# Minibinder variants against a Burkholderiales ASCH domain-containing protein

A phenylalanine on an exposed β-strand marks this site on the target, an ASCH domain-containing protein from Burkholderiales. Helices rich in charged side chains flank the strand. Every structure and every effect on binding described here was computed, and none was measured.

Target sequence: MARPDDPPAPGRREEIEPFWLDYQRTCGVQVEGFAAASFGSTRALADELALLVCNGVKRAHATLRREFEKDLDPLPAPGEHLVVLDGAGHPRAIVRNSHVELRHFNEIDDEFAFTAGEGDLTLQWWLVAHRQDWSEQADREGFEIGETTELVLEYFELVWPQPASSAGQP

Starting binder, 65 residues: LLPEPARRALRADRSVDFEAELPSGTIIDAYARPVERDADGRPVRVAVKANYENRMRISTIPLPR

A model of the two together, with the target as the first chain:
């Protein structure tokens, strides 16, 4: 039985592919590849963050660089599409990266925290929440984090379902 | 990349779950299925789903001879 604190469920291939195809066909997108992932370390958080993406509130995300290095997973790039999954692995949205930055933890600023759209949108909330979550992960996995920990910052736009709101538009 | 057993299944027009070895030697789970066929009905392109820990990645690639 799934619990709110469990890791997000794996993506549901049988739902993700039709979801992508609907976007691709409706919007005339010729890109043949995409990624799929949930945001957040728990099912409950993944549900919350997917909703924030769908509402146009969350328009950026930070991932520990080590998450890509573990499996030699390619770093995300501008123009790449990501199908955002909820905690049960259902596709909820498609975003397209506008740009990607590498930054140290101590280089995160107010503008990024607001764009990330989490919590009360403040830098202080962002720092407290992410330091806590990543410290817990580091303890479990046996690595260290600190002020110079490298982060991959993805900035993105909601492209599917076609947005009722987008950054900078009425 | 597609190991030989997976390529055999795909050439036989069957979907297949398999393990893929990354250049680092890391083993990941993957799935592939035929999505395009030539005039003779032979599969020529396949969709590949690769389960990296951070992200699942899906792409369509040519089926090697």

In the starting model, the binder's fourth strand paired with the backbone of target F34 and A36. The loop before it lay against target residues 67 to 73, while the second and third strands faced target R13 and E17. Each step changed the parent, meaning the best design up to that point.

## Step 1: R55A

Binder R55, in the loop before the fourth strand, lay against target A35, A37, F68 and L82 and formed a salt bridge with E154. With alanine there, the result was predicted to be a far looser binder than the parent, which was kept. The variant could not be placed reliably. Alanine presumably lacked both the reach and the charge to occupy this recess.

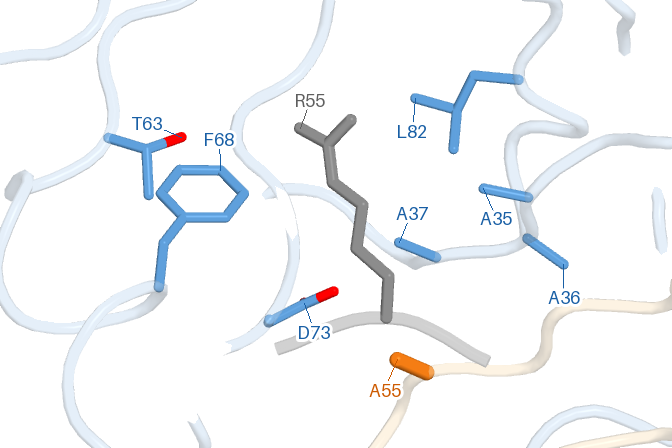
R55A laid onto the parent's pose, with the old side chain in gray, the new one in orange, and target residues including A35, F68 and L82 in blue. In every panel, a dashed line is a polar contact in that particular model; the description keeps to bonds found in a majority of the models.

## Step 2: Y31F and R45F

Binder Y31, on the second strand, rested on target R13, and binder R45, on the third, paired with target E32. Against the parent, the double phenylalanine variant lost on predicted affinity and was dropped. Its binding mode was uncertain. Removing the salt bridge or the tyrosine hydroxyl could have been responsible, but the two were not separated.

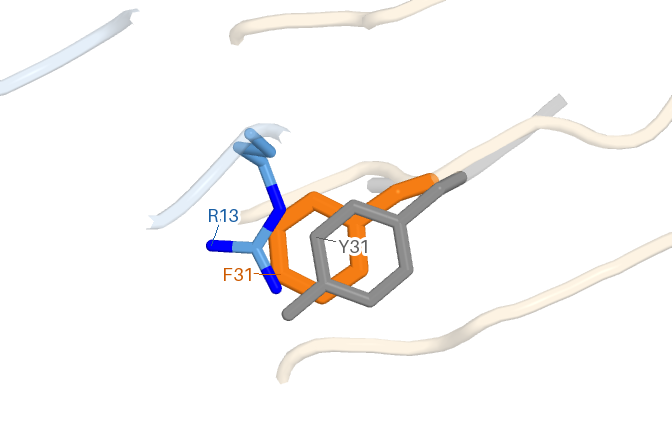
Y31F beside target R13.

## Step 3: Y52L and T60G

Binder Y52, in the loop, leaned on target D73, while binder T60, on the fourth strand, only grazed target E32. Together, the changes decreased the binder's predicted affinity, and the parent stayed. No dependable model of the complex emerged. Leucine may have replaced the flat ring poorly, or glycine may have loosened the strand.

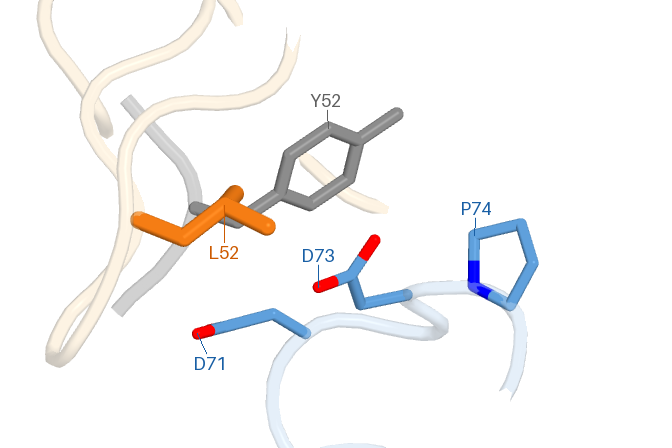
Y52L with target D71, D73 and P74.

## Step 4: R55N and M56E

Binder R55 reached past target F68 to E154. Its neighbor M56 touched target I16 and shared a backbone hydrogen bond with A36. For the binder carrying both changes, the modelled association was strongly disfavored, and neither was kept. The pose was unresolved. Asparagine, like alanine, could not supply the salt bridge, and glutamate may have added the cost of burying a charge beside a hydrophobic residue.

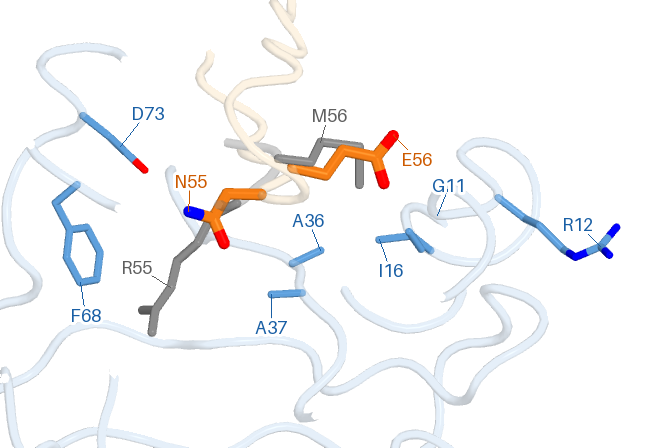
R55N and M56E laid onto the parent's pose, near target I16, A36, A37 and F68.

## Step 5: N54L and R57M

Binder N54, in the loop, lay against target E67 and F68. Binder R57, on the fourth strand, formed a salt bridge with target D73 and a hydrogen bond to the backbone of P74. The computed interaction was essentially unaffected, so the parent remained.

Binder L54 added target T63 to its contacts, and M57 settled on target A35. Elsewhere, binder D17 gained a salt bridge with target R13, while binder E53 lost one with target K70. New packing may have offset lost polar contacts.

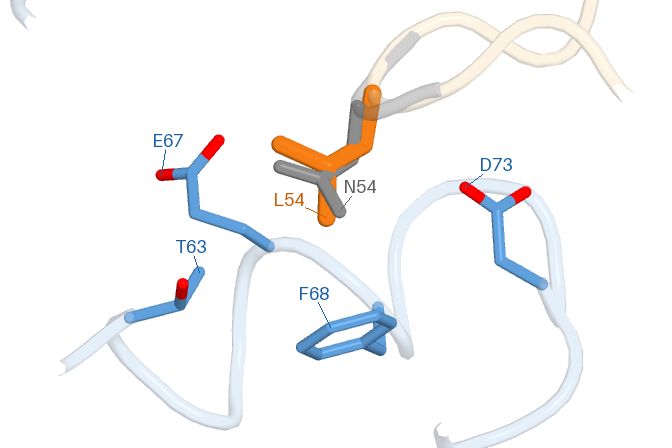
N54L among target T63, E67, F68 and D73.

## Step 6: K49F and M56I

Binder K49, on the third strand, pressed against target R13, bringing two positive charges together. Binder M56 touched target I16. The sequence containing both changes was predicted to bind far more tightly, and it became the parent.

Binder F49 lay across target R13 and E17, and I56 met target G11 while keeping the backbone bond to A36. Binder D17 also paired with target R13, and binder I58 reached target A35. Relief of repulsion and isoleucine's preference for strands are both plausible causes, though their shares are unknown.

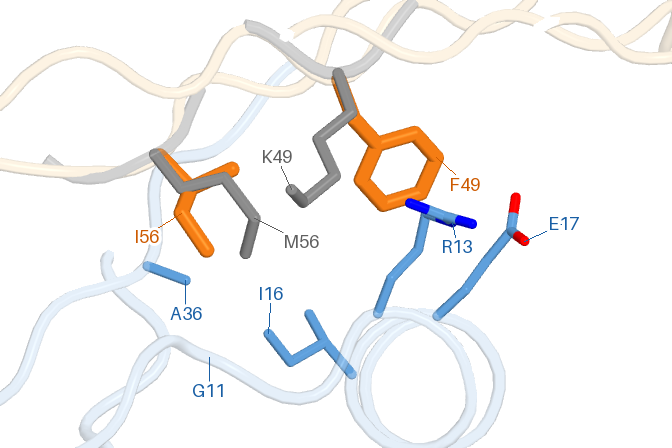
K49F and M56I with target G11, R13, I16, E17 and A36.

## Step 7: Y52H

In the new parent, binder Y52 covered target D71 and D73. Histidine gave a looser binder in the prediction and was not adopted. It kept contact with target D71 and hydrogen-bonded to it, but left D73. Binder N54 also lost target F68, and binder R55 lost target A35. The larger tyrosine ring may have helped seat the whole loop, which would also fit the earlier leucine variant.

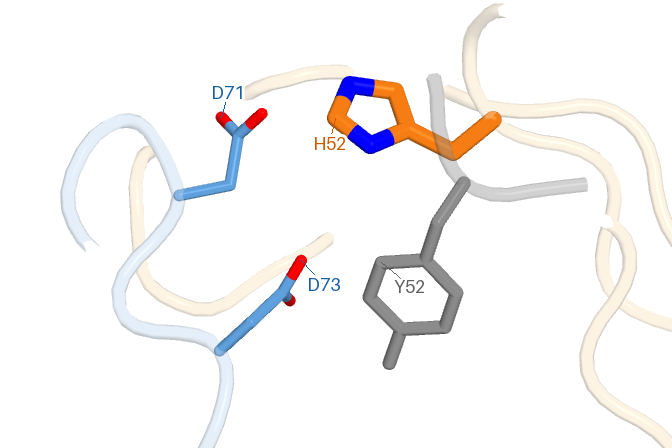
Y52H next to target D71 and D73.

## Step 8: R45N and R55F

Binder R45 paired with target E32, and binder R55 paired with target E154 while touching A35 and F68. The variant lost to the parent on computed affinity and was set aside. Binder N45 held no stable contact, and F55 only brushed target A36, A37 and D73. Losing both salt bridges was the likely cause, and aromatic bulk did not restore the arginine's packing.

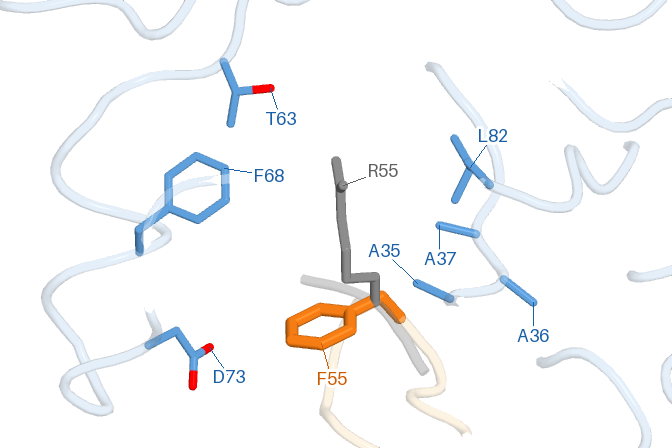
R55F near target A35, A36, A37, F68 and D73.

## Step 9: T26R and F49W

Binder T26, on the second strand, scarcely reached target D71, and binder F49 rested on target R13 and E17. These changes increased the binder's predicted affinity and were carried forward. Binder R26 formed a salt bridge with target D71, while W49 kept the old contacts and extended to target I16 and F34. The added charge pair, the wider ring spanning helix and strand, or both could explain the gain.

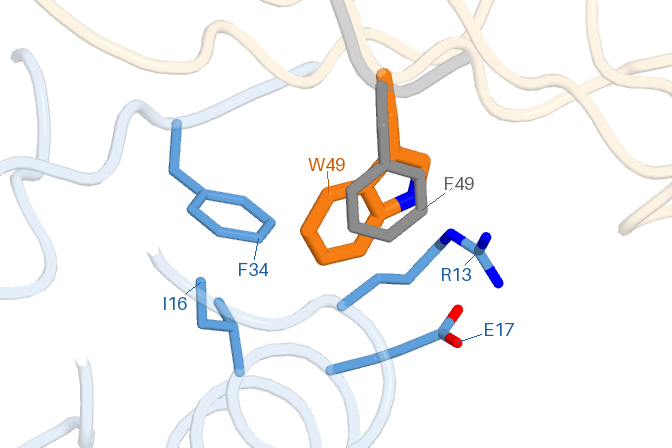
F49W with target R13, I16, E17 and F34.

## Step 10: I58W and T60K

On the fourth strand, binder I58 contacted target F34 and A35, and binder T60 shared a backbone hydrogen bond with target E32. The variant's modelled association was on par with that of the parent, which was retained.

Binder W58 spread over target E32, G33 and F34, and binder R55 picked up target A37 and L82. Both changed positions kept their backbone bonds, so intact strand pairing and the broad tryptophan contact may have compensated for leaving target A35.

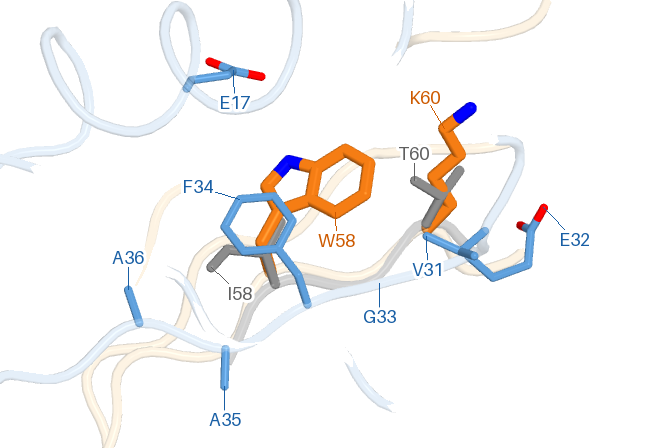
I58W and T60K along target E32, G33, F34 and A35.

## Step 11: Y31Q

The ring of binder Y31 lay against target R13. The predicted interaction suffered with glutamine, so tyrosine stayed. Binder Q31 hydrogen-bonded to target R13 instead, and binder R33 now sat close to that like charge. An exposed hydrogen bond, competing with water, was probably worth less than a ring against the arginine.

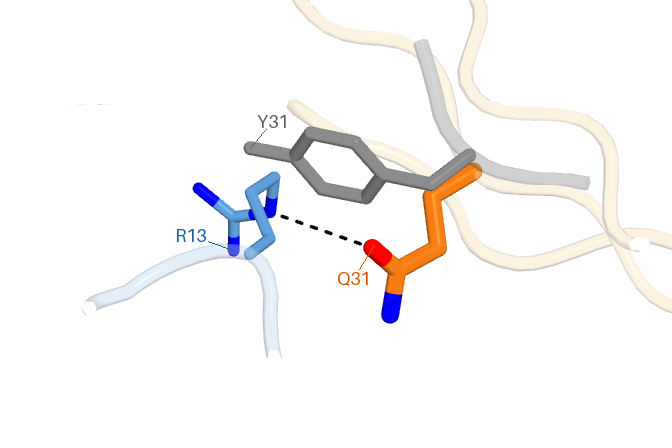
Y31Q facing target R13.

## Step 12: L22H and E53N

Binder L22, on the first strand, touched target D71. Binder E53, in the loop, paired with target K70 and bonded through its backbone to D71, despite their like charges. The sequence with both changes bound more loosely in the computation and was dropped.

Binder H22 still touched target D71, and N53 hydrogen-bonded to the backbone of target E67. Binder S24 and Y52 gained hydrogen bonds too, but binder R55 lost target F68 and E154. A shifted loop may have cost more than removing the repulsion saved.

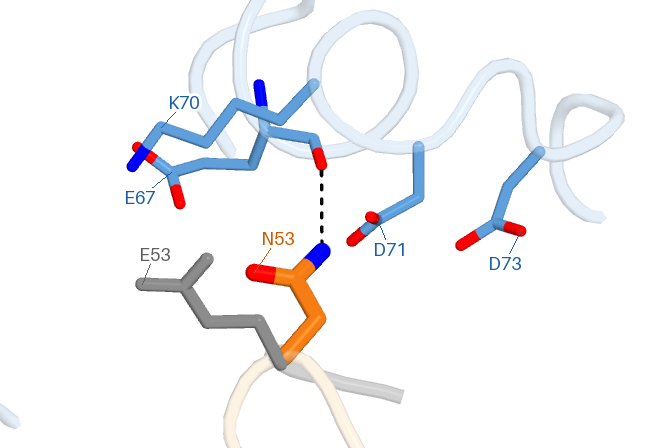
E53N among target E67, K70, D71 and D73.

## Step 13: A47I

Binder A47, on the third strand, had no lasting contact with the target. Isoleucine there produced a binder predicted to be tighter, and this became the parent. The new side chain only skimmed target E17, so the contacts do not explain the gain. A β-branched residue may have steadied the strand carrying binder W49.

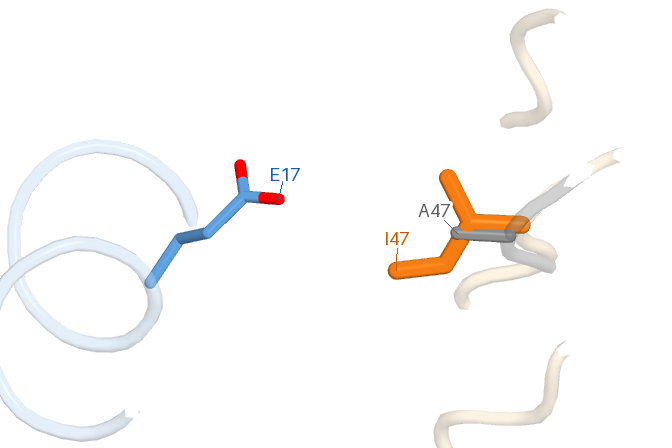
A47I near target E17.

## Step 14: I56V and I58F

Binder I56 fitted against target G11 and A36, and binder I58 against target F34 and A35. Against the parent, this variant lost heavily on predicted affinity and was discarded.

Binder V56 retained only its backbone bond. Binder F58 touched target I16 and F34, and binder W49 lost target E17, although binder D17 and R55 gained contacts. Valine may have left a gap, or the new ring may have crowded the tryptophan; neither change was tested alone.

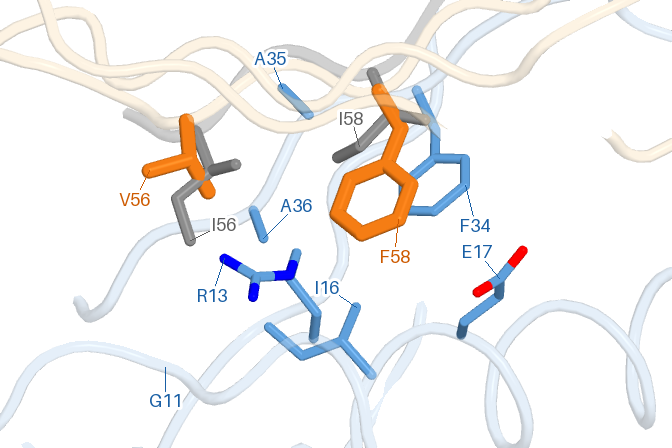
I56V and I58F with target G11, I16, F34, A35 and A36.

## Step 15: I58L

Binder I58 sat on target F34 and A35 within the strand pairing. The change to leucine decreased the computed affinity and was not kept. Binder L58 held target F34 but left A35, and binder I56 lost its packing on target A36. Extra contacts from binder R55 did not make up the difference. Since leucine and isoleucine are the same size, shape was the likely cause.

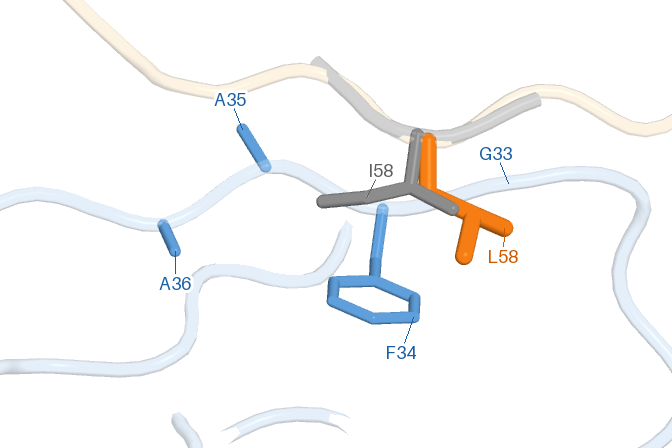
I58L along target G33, F34, A35 and A36.

## Step 16: W49Y

Binder W49 spanned target R13, I16, E17 and F34. With tyrosine, the predicted association was disfavored relative to the parent, which stood. Binder Y49 stayed on target R13 and hydrogen-bonded to E17, but no longer reached I16 or F34. Binder I56 also lost target G11. The hydrogen bond apparently could not replace the indole's hydrophobic coverage.

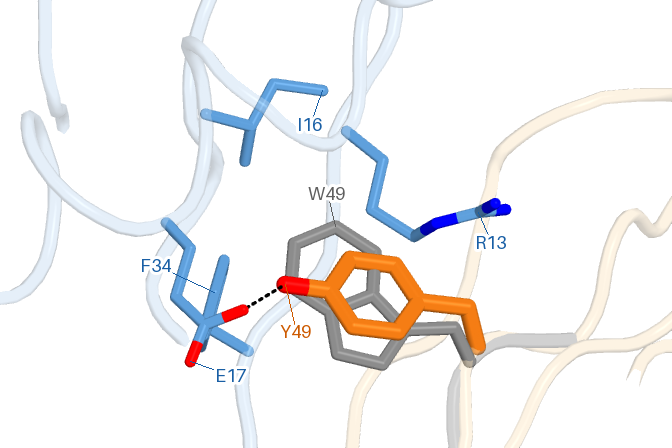
W49Y with target R13, I16, E17 and F34.

## Step 17: S24L and R33F

Binder S24, in the loop after the first strand, nestled against target D71 and L72. Binder R33, on the second strand, formed a salt bridge with target E17. The modelled interaction suffered, and the parent was retained.

Binder L24 made no consistent contact, though its neighbors P23 and R26 gained some, and F33 merely grazed target E17. The lost salt bridge, a poor fit for leucine, or both may have been responsible.

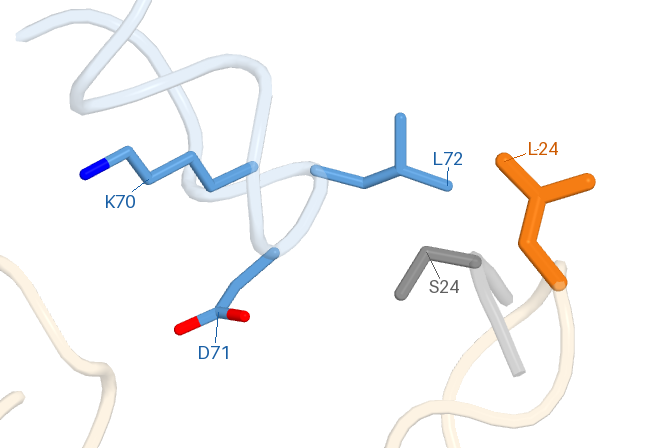
S24L near target K70, D71 and L72.

## The design with T26R, A47I, K49W and M56I

The best design came from step 13 and was predicted to bind far more tightly than the start, with a confidently modelled interface.

Final sequence: LLPEPARRALRADRSVDFEAELPSGRIIDAYARPVERDADGRPVRVIVWANYENRIRISTIPLPR

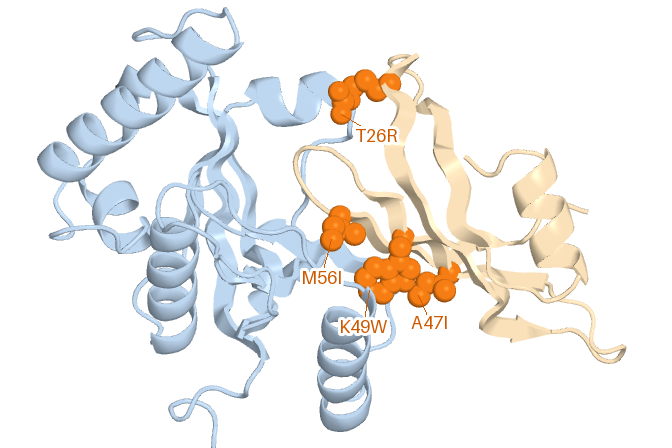
The final complex, with the target in pale blue, the binder in pale orange, and side chains that differ from the start as orange spheres.

## What this target wants from a binder

The predictions favored a binder strand paired with the backbone of target E32, F34 and A36, with isoleucine at binder positions 56 and 58. Tryptophan at 58 was tolerated alongside T60K, whereas leucine alone, or phenylalanine combined with I56V, fared worse.

Beside target R13, they favored aromatic side chains: tyrosine at binder position 31, and at 49 a tryptophan wide enough to reach target I16 and F34. Isoleucine was preferred to alanine at nearby binder position 47. In the binder's loop, the predictions favored tyrosine at 52 and arginine at 55, which combined packing on target F68 with a salt bridge to E154. Binder arginines 26, 33, 45 and 57 matched target D71, E17, E32 and D73, although none was tested alone and R57M was tolerated with N54L.

The models argued against replacing binder R55, shrinking the rings at 49 and 52, or trading broad packing for an exposed hydrogen bond. Less directly, they also argued against a positive charge at binder position 49 and an acidic or smaller side chain at 56.